Q: The target is RNA 2',3'-cyclic phosphodiesterase, with this sequence: MRLFVALDLDEAARNCAMAAMTMLAERGVGGRLEAREKLHVTLAFLGSVSDDRLADVTKSLHEAAAKCRPFSLDLDSFGAFPNERRPRVLWIGPSQPSAGFDECAVQVQNAYSALGWLLDRKAHPHVTICRLKGSAAVVLPPLAHTAKVEMTGLTLYRSVPAGQTTRYIALQRAPFS

The starting minibinder is: EDELDEFLDELADEDEEAFDALVIYAGGNFYQFLRNPSFYYYLYRQLGDPFRRLLRRIRRRRR

Co-folded model of the target and the binder:
């Protein structure tokens, strides 16, 4: 199974992301826009996981969540990975560091490191909205519509093939303390 | 360079989460990842079989 751990959005945050995608489309930014139902904030990419490990992965989800507290995350700016000169991922996220996100990311990293996963310690809170082919530079405008989302738990997702794209199935939700 | 861009384009079509993870983890270094064995080892652990299959395809195209 292909698995990842994420923070879910509320409807206001999804509306914010859809408005941001409209801004990109109106400015002629090429690429593939993300589907509304797939919008999320990734905390951990677990990759290909055998079925017999699902119980351990699920246990670590709940252990990490139990050590996290609810927090607010701002969606107030555009960004690009790896950078604006040669972007591959366009996203929205906070313009300022988020202590709540950073603390949660540490707990997720600790729980899954105990199972043998190496996770990216440079966790950047972001909602992917567009994936680009090629490497033309972009100029990202100020974000016109912003949101503040309350994060209250972790979700374990399975990514499954769905034609020329993927579909996400929520396998387990673990609330914060 | 052209092979790396083609690999990334195909990965994005096959596994969007793997693509995003690779782009984020590599930072500005994904054009250099064939020169850095530590990136290969990290990506192998994070991406697993899909990554290995795509890397084998890139080697065949380059040879």
């Amino acid at each position: 199974m292909r698995l990842f751990v994420a923070l879910d959005l509320d409807e206001a945050a999804r509306n914010c992301a859809m408005a941001a995608m409209t801004m990109l489309a109106e400015r002629g930014v090429g690429g593939r826009l993300e589907a509304r139902e797939k919008l999320h904030v990734t905390l951990a990419f677990l990759g290909s996981v055998s079925d017999d490990r699902l119980a351990d992965v699920t246990k670590s989800l709940h252990e990490a969540a139990a050590k996290c507290r609810p927090f607010s995350l701002d969606l107030d700016s555009f960004g690009a990975f790896p950078n604006e000169r040669r972007p591959r991922v366009l996203w929205i996220g906070p313009s300022q560091p988020s202590a709540g996100f950073d603390e949660c990311a540490v707990q997720v990293q600790n729980a899954y490191s105990a199972l043998g996963w190496l996770l990216d310690r440079k966790a950047h809170p972001h909602v992917t909205i567009c994936r680009l082919k090629g490497s033309a530079a972009v100029v990202l405008p100020p974000l016109a519509h912003t949101a503040k989302v309350e994060m209250t738990g972790l979700t374990l997702y399975r990514s499954v093939p769905a034609g020329q794209t993927t579909r996400y199935i929520a396998l387990q939700r673990a609330p914060f303390s | 360079e052209d092979e790396l861009d083609e690999f990334l384009d195909e990965l994005a079509d096959e596994d969007e989460e793997a693509f995003d993870a690779l782009v984020i983890y590599a930072g500005g270094n994904f054009y250099q990842f064939l020169r850095n064995p530590s990136f290969y080892y990290y990506l192998y652990r994070q991406l697993g079989d899909p990554f290995r299959r795509l890397l084998r395809r890139i080697r065949r195209r380059r040879r």

A: All structures and binding effects here are computed, not measured.

Q: Binder E16 forms salt bridges with target K38 and R131, while binder A21 rests against target F45. What's the predicted binding outcome of E16K+A21K?

A: A large reduction. No reliable bound structure emerges. Lysine may be repelled by the basic residues or crowd F45, but the two effects can't be separated.

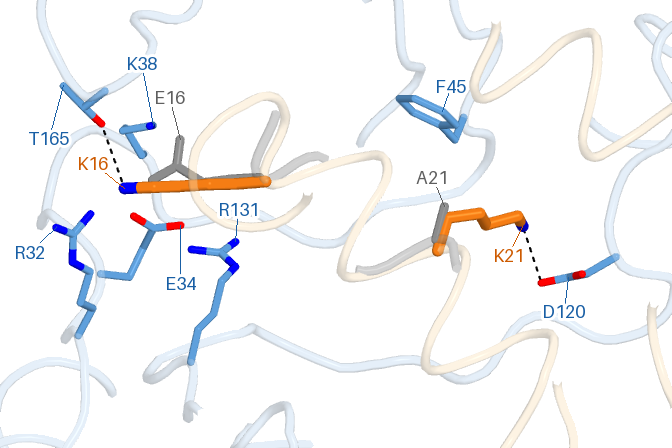
E16K+A21K with target residues including K38, F45 and R131; old side chains are gray, new ones orange and target residues blue. These views use one predicted model apiece and draw its polar contacts as dashes; some don't hold up in repeat predictions, and the text doesn't count them.

Q: Binder A18 also lies against target F45. Is A18D likely to hurt the interaction?

A: Yes, it likely hurts. D18 gains a salt bridge with target R2 but loses F45, and binder E14 and D15 lose contacts with R2. A charge probably suits this aromatic surface less than a methyl group does.

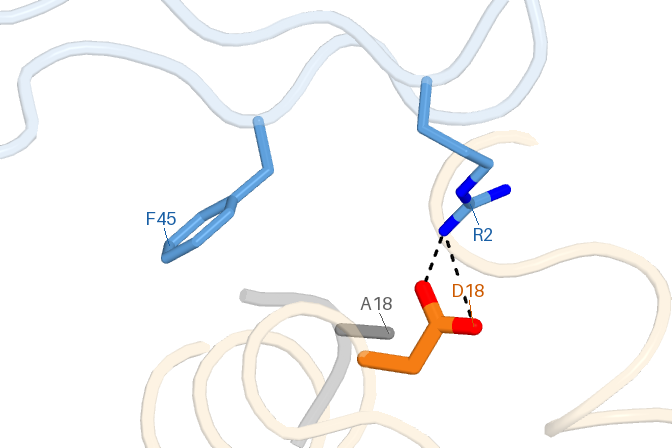
A18D with target R2 and F45.

Q: Binder Y31 and S38 have no lasting target contact. Would Y31R+S38R be a step backward?

A: No, a predicted step forward, and this becomes the parent sequence. R31 stays clear of the target and R38 only grazes target L118. Binder Q46 gains contacts with target F45 and W117, but the new side chains offer no clear explanation.

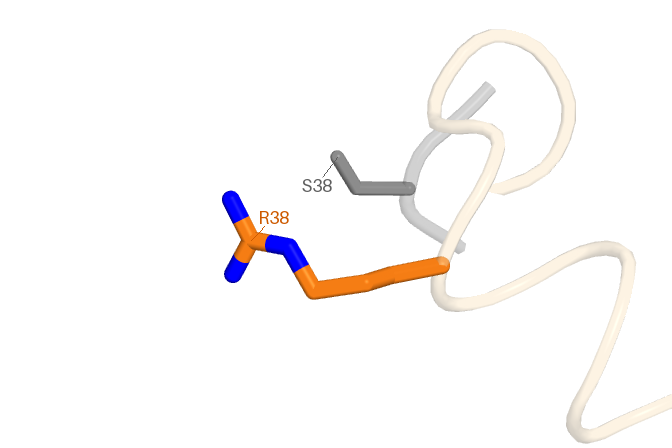
S38R, with no target residue near enough to draw.

Q: Binder Q46 hydrogen-bonds to the target backbone at F45, S48 and L118, and leans on W117. Say we engineered Q46V: gain, loss or no real change?

A: No real change is predicted, so the parent sequence stays. Valine sits against target F45 and makes a backbone hydrogen bond to R2, perhaps offsetting the lost contacts.

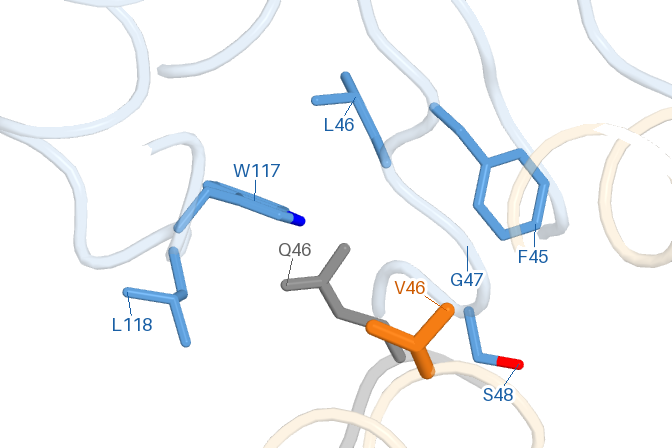
Q46V with target residues including F45, S48, W117 and L118.

Q: Binder L8 touches target R88, F19 nestles against target R88, V89 and R131, and G27 skims target P82. Is L8W+F19Q+G27L beneficial, detrimental or neutral?

A: Strongly detrimental in the prediction, with no dependable binding arrangement. Losing the aromatic ring, adding bulk or replacing a flexible loop glycine could each contribute.

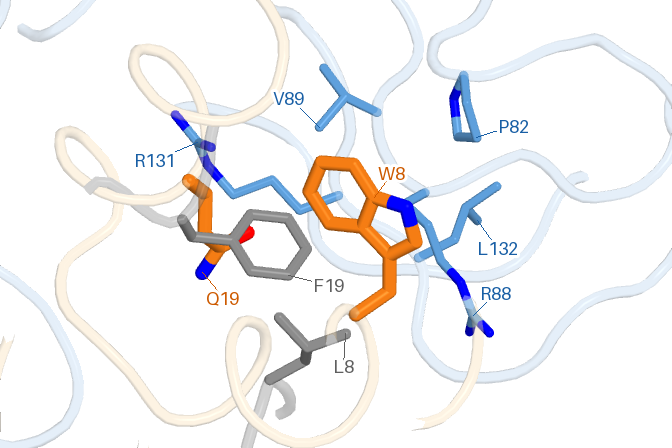
F19Q and L8W with target residues including R88, V89 and R131.

Q: Binder G48, in a loop, just brushes target S48. What's the predicted outcome of G48D?

A: An improvement, and it joins the parent sequence. D48 forms a salt bridge with target R2 and a hydrogen bond with S48. It probably helps by offering R2 an acid without giving up an existing side chain.

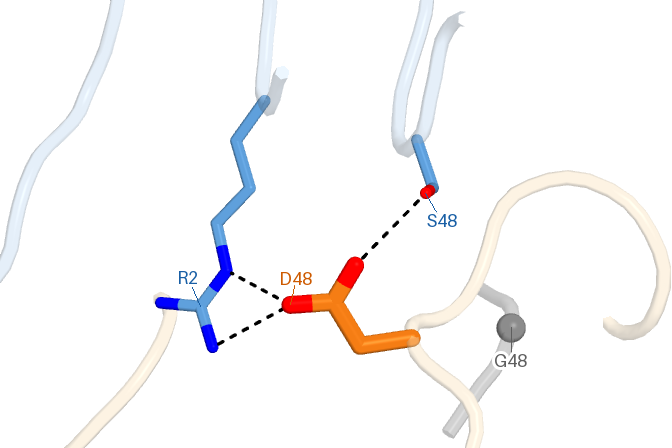
G48D with target R2 and S48.

Q: Binder E16 pairs with target K38 and hydrogen-bonds to T166; binder Q46 contacts target F45, S48 and W117. Could you tell me whether E16P+Q46A is likely to hurt?

A: Yes, it likely does. P16 still touches target R131 and T166 but loses the salt bridge and hydrogen bond, while A46 loses target W117. Either change could be responsible.

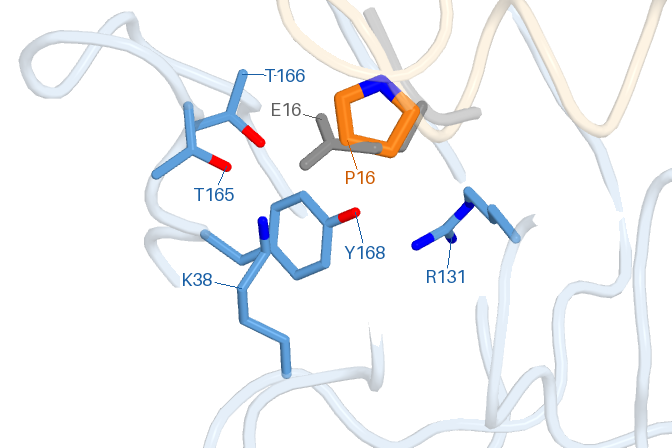
E16P with target residues including K38, R131 and T166.

Q: Binder D15 forms a salt bridge with target R2, and binder G28 lightly touches target P82. Would D15R+G28I be a step backward?

A: No, the prediction is more like standing still, and neither is kept. R15 puts a positive charge beside R2, while I28 settles against P82. Better nonpolar contact may cancel an electrostatic cost.

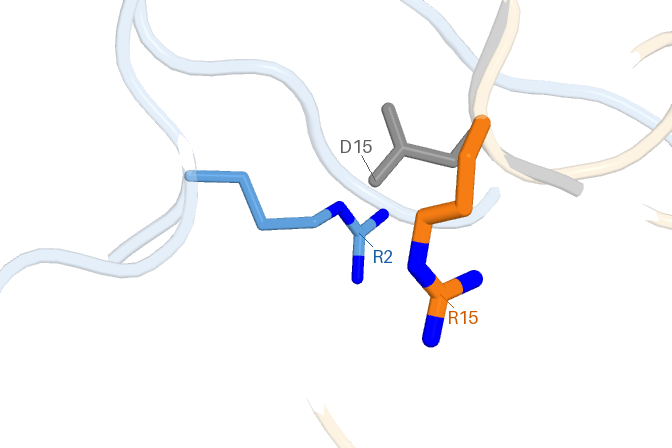
D15R with target R2.

Q: Binder D20 bonds to target T128 and R131, while binder F51 grazes target R2. With D20E+F51Y, gain, loss or no real change?

A: A predicted loss. E20 keeps both partners and adds target V89 and H126, and Y51 still only grazes R2. Binder V23 loses target V89, so the longer acid may displace its neighbor, though neither change is isolated.

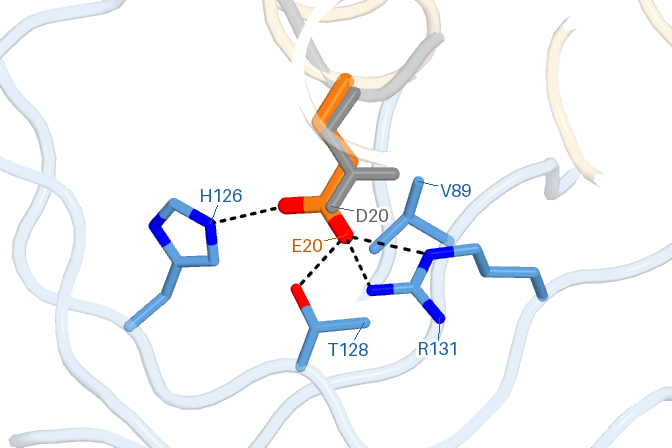
D20E with target V89, H126, T128 and R131.

Q: Binder D15 pairs with target R2. Binder Y42 lies against target W117 and L118, hydrogen-bonding to the L118 backbone. Choose a label for D15P+Y42F: beneficial, detrimental or neutral.

A: Predicted to be strongly detrimental. P15 touches R2 without a salt bridge, and F42, lacking the hydroxyl, trades its partners for target F45. Binder E17 also loses hydrogen bonds to target H40 and T42. Several polar anchors vanish together, which may explain the size of the drop.

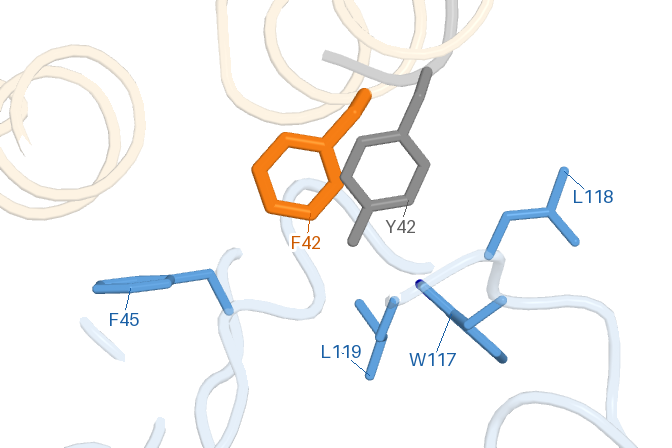
Y42F with target F45, W117, L118 and L119.

Q: Binder Q46 touches target F45 and hydrogen-bonds to S48 and W117. What's the predicted outcome of Q46A alone?

A: A reduction. Alanine keeps target F45 and the S48 backbone bond, and gains a backbone bond to R2, but loses W117. That bond can't be the whole story, since valine was tolerated without it in an earlier parent sequence.

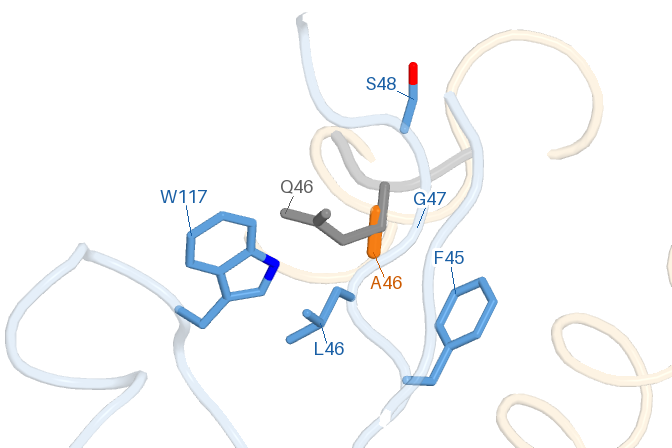
Q46A with target residues including F45, S48 and W117.

Q: Is D15Q, at the binder's salt bridge with target R2, likely to hurt?

A: Yes, it likely hurts. Glutamine still touches R2 but has no charge to pair with it, and binder D48 loses its bond to target S48. The acid seems useful, though the neutral D15R+G28I suggests its loss can be offset.

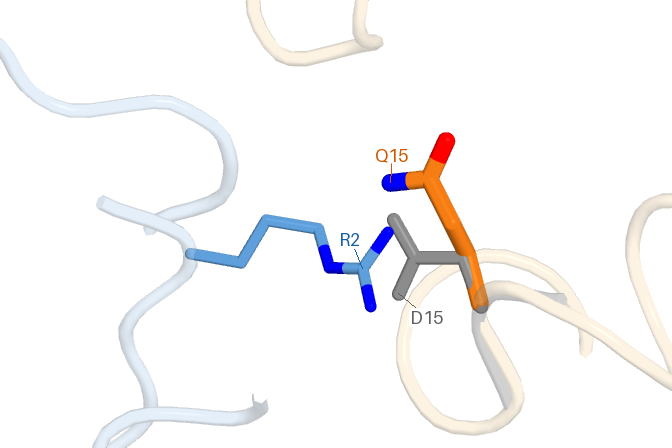
D15Q with target R2.

Q: Binder E17 sits against target F4 and F45 and hydrogen-bonds to H40 and T42. Would E17F be a step backward?

A: No, predicted binding holds about level, and the parent sequence stays. The ring retains target F4 and F45 and reaches R2, L3, G47 and S159. Broader packing appears to make up for the lost hydrogen bonds.

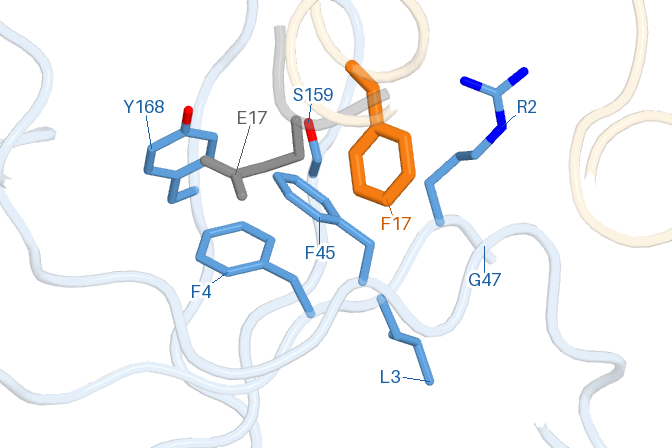
E17F with target residues including R2, F4, F45 and S159.

Q: Binder R45 skims target G116, and binder R59 has no steady partner. Say we made R45Q+R59I: gain, loss or no real change?

A: A predicted loss. Q45 merely brushes target S48, and I59 remains off the interface. Binder E16 and D48 lose some packing, but the cause is unclear.

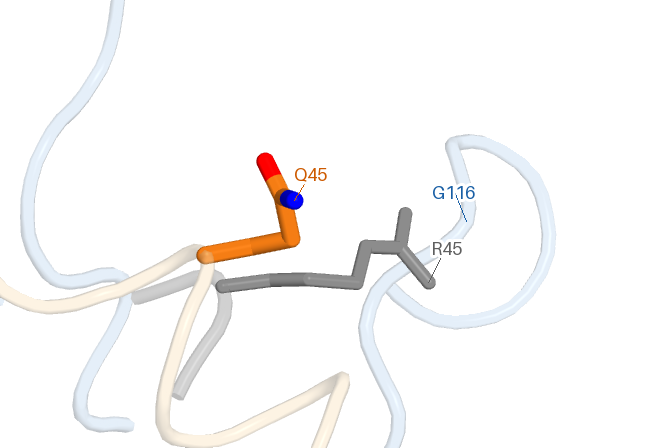
R45Q with target G116.

Q: Binder Y41 has no steady partner, R45 skims target G116, and Q46 contacts target F45, S48 and W117. Is Y41R+R45Q+Q46A beneficial, detrimental or neutral?

A: Predicted to be beneficial, and all three enter the parent sequence. R41 makes no lasting contact, Q45 brushes target S48, A46 keeps target F45 and S48, and binder F39 now meets target L118. The contacts don't readily explain the gain. Since Q46A alone was unfavorable, its effect may depend on its neighbors.

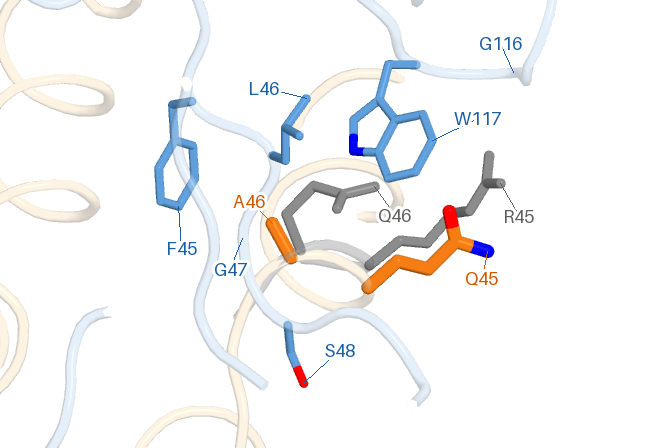
Q46A and R45Q with target residues including F45, S48, G116 and W117.

Q: Binder E16 bonds to target K38 and T166, F30 has no steady contact, and F51 grazes target R2. What's the predicted outcome of E16D+F30Y+F51H?

A: A reduction. D16 forms salt bridges with target R32, K38 and R131 but loses T166, and binder D13 loses its pairing with R32. Y30 skims target P82 and R88, while H51 drifts out of contact. The shorter acid may compete with D13, though any of the three changes could matter.

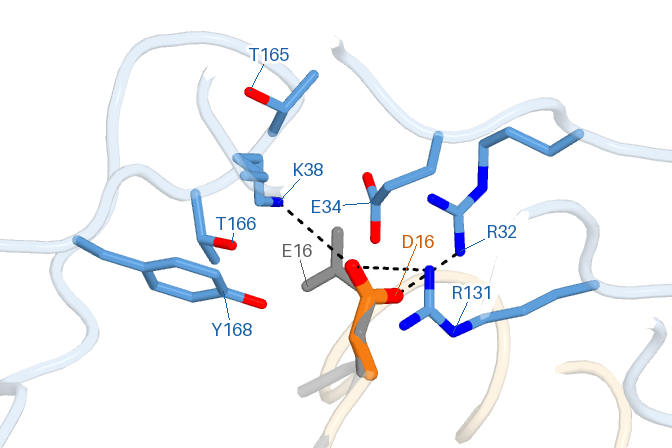
E16D with target residues including R32, K38, R131 and T166.

Q: Which design comes out best overall?

A: The one carrying Y31R+S38R+Y41R+R45Q+Q46A+G48D, predicted to be far better than the start, with a confidently modelled interface: EDELDEFLDELADEDEEAFDALVIYAGGNFRQFLRNPRFYRYLYQALDDPFRRLLRRIRRRRR

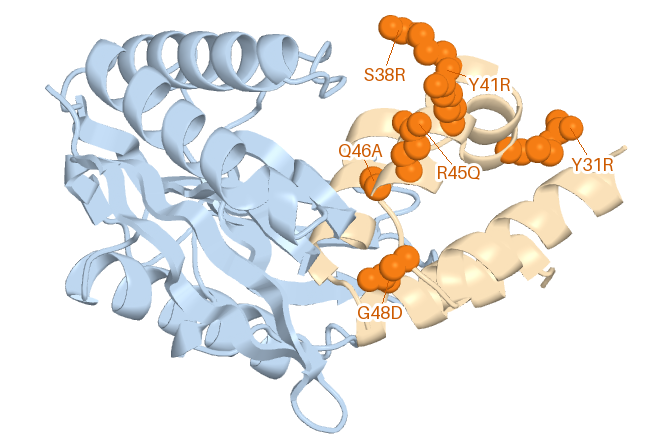
The final complex, with the target pale blue, the binder pale orange and side chains that differ from the start as orange spheres.

Q: What does this target want from a binder?

A: The predictions favor acids facing its basic residues: binder D15 and D48 at target R2, E16 at K38, D20 at R131, and D9 and D13 around R88, R32 and K133. The single changes at positions 15 and 48 give the clearest evidence.

They also favor nonpolar contact along the second helix: small A18 and A21 against target F45, and F19, V23 and I24 across target F81, R88, V89 and R131. Position 17 accepts glutamate or phenylalanine. In the fourth helix, binder R38, F39 and Y42 gather around target L118, with R38 pairing with target D120 and Y42 hydrogen-bonding to the backbone. The best choice at position 46 depends on context.

The predictions discourage aspartate at 18 and glutamine at 15. Variants that replaced E16, F19, D20, A21 or Y42 also fared worse, though always alongside other changes. Extra salt bridges or hydrogen bonds are no guarantee of better predicted binding, especially when neighboring contacts are lost.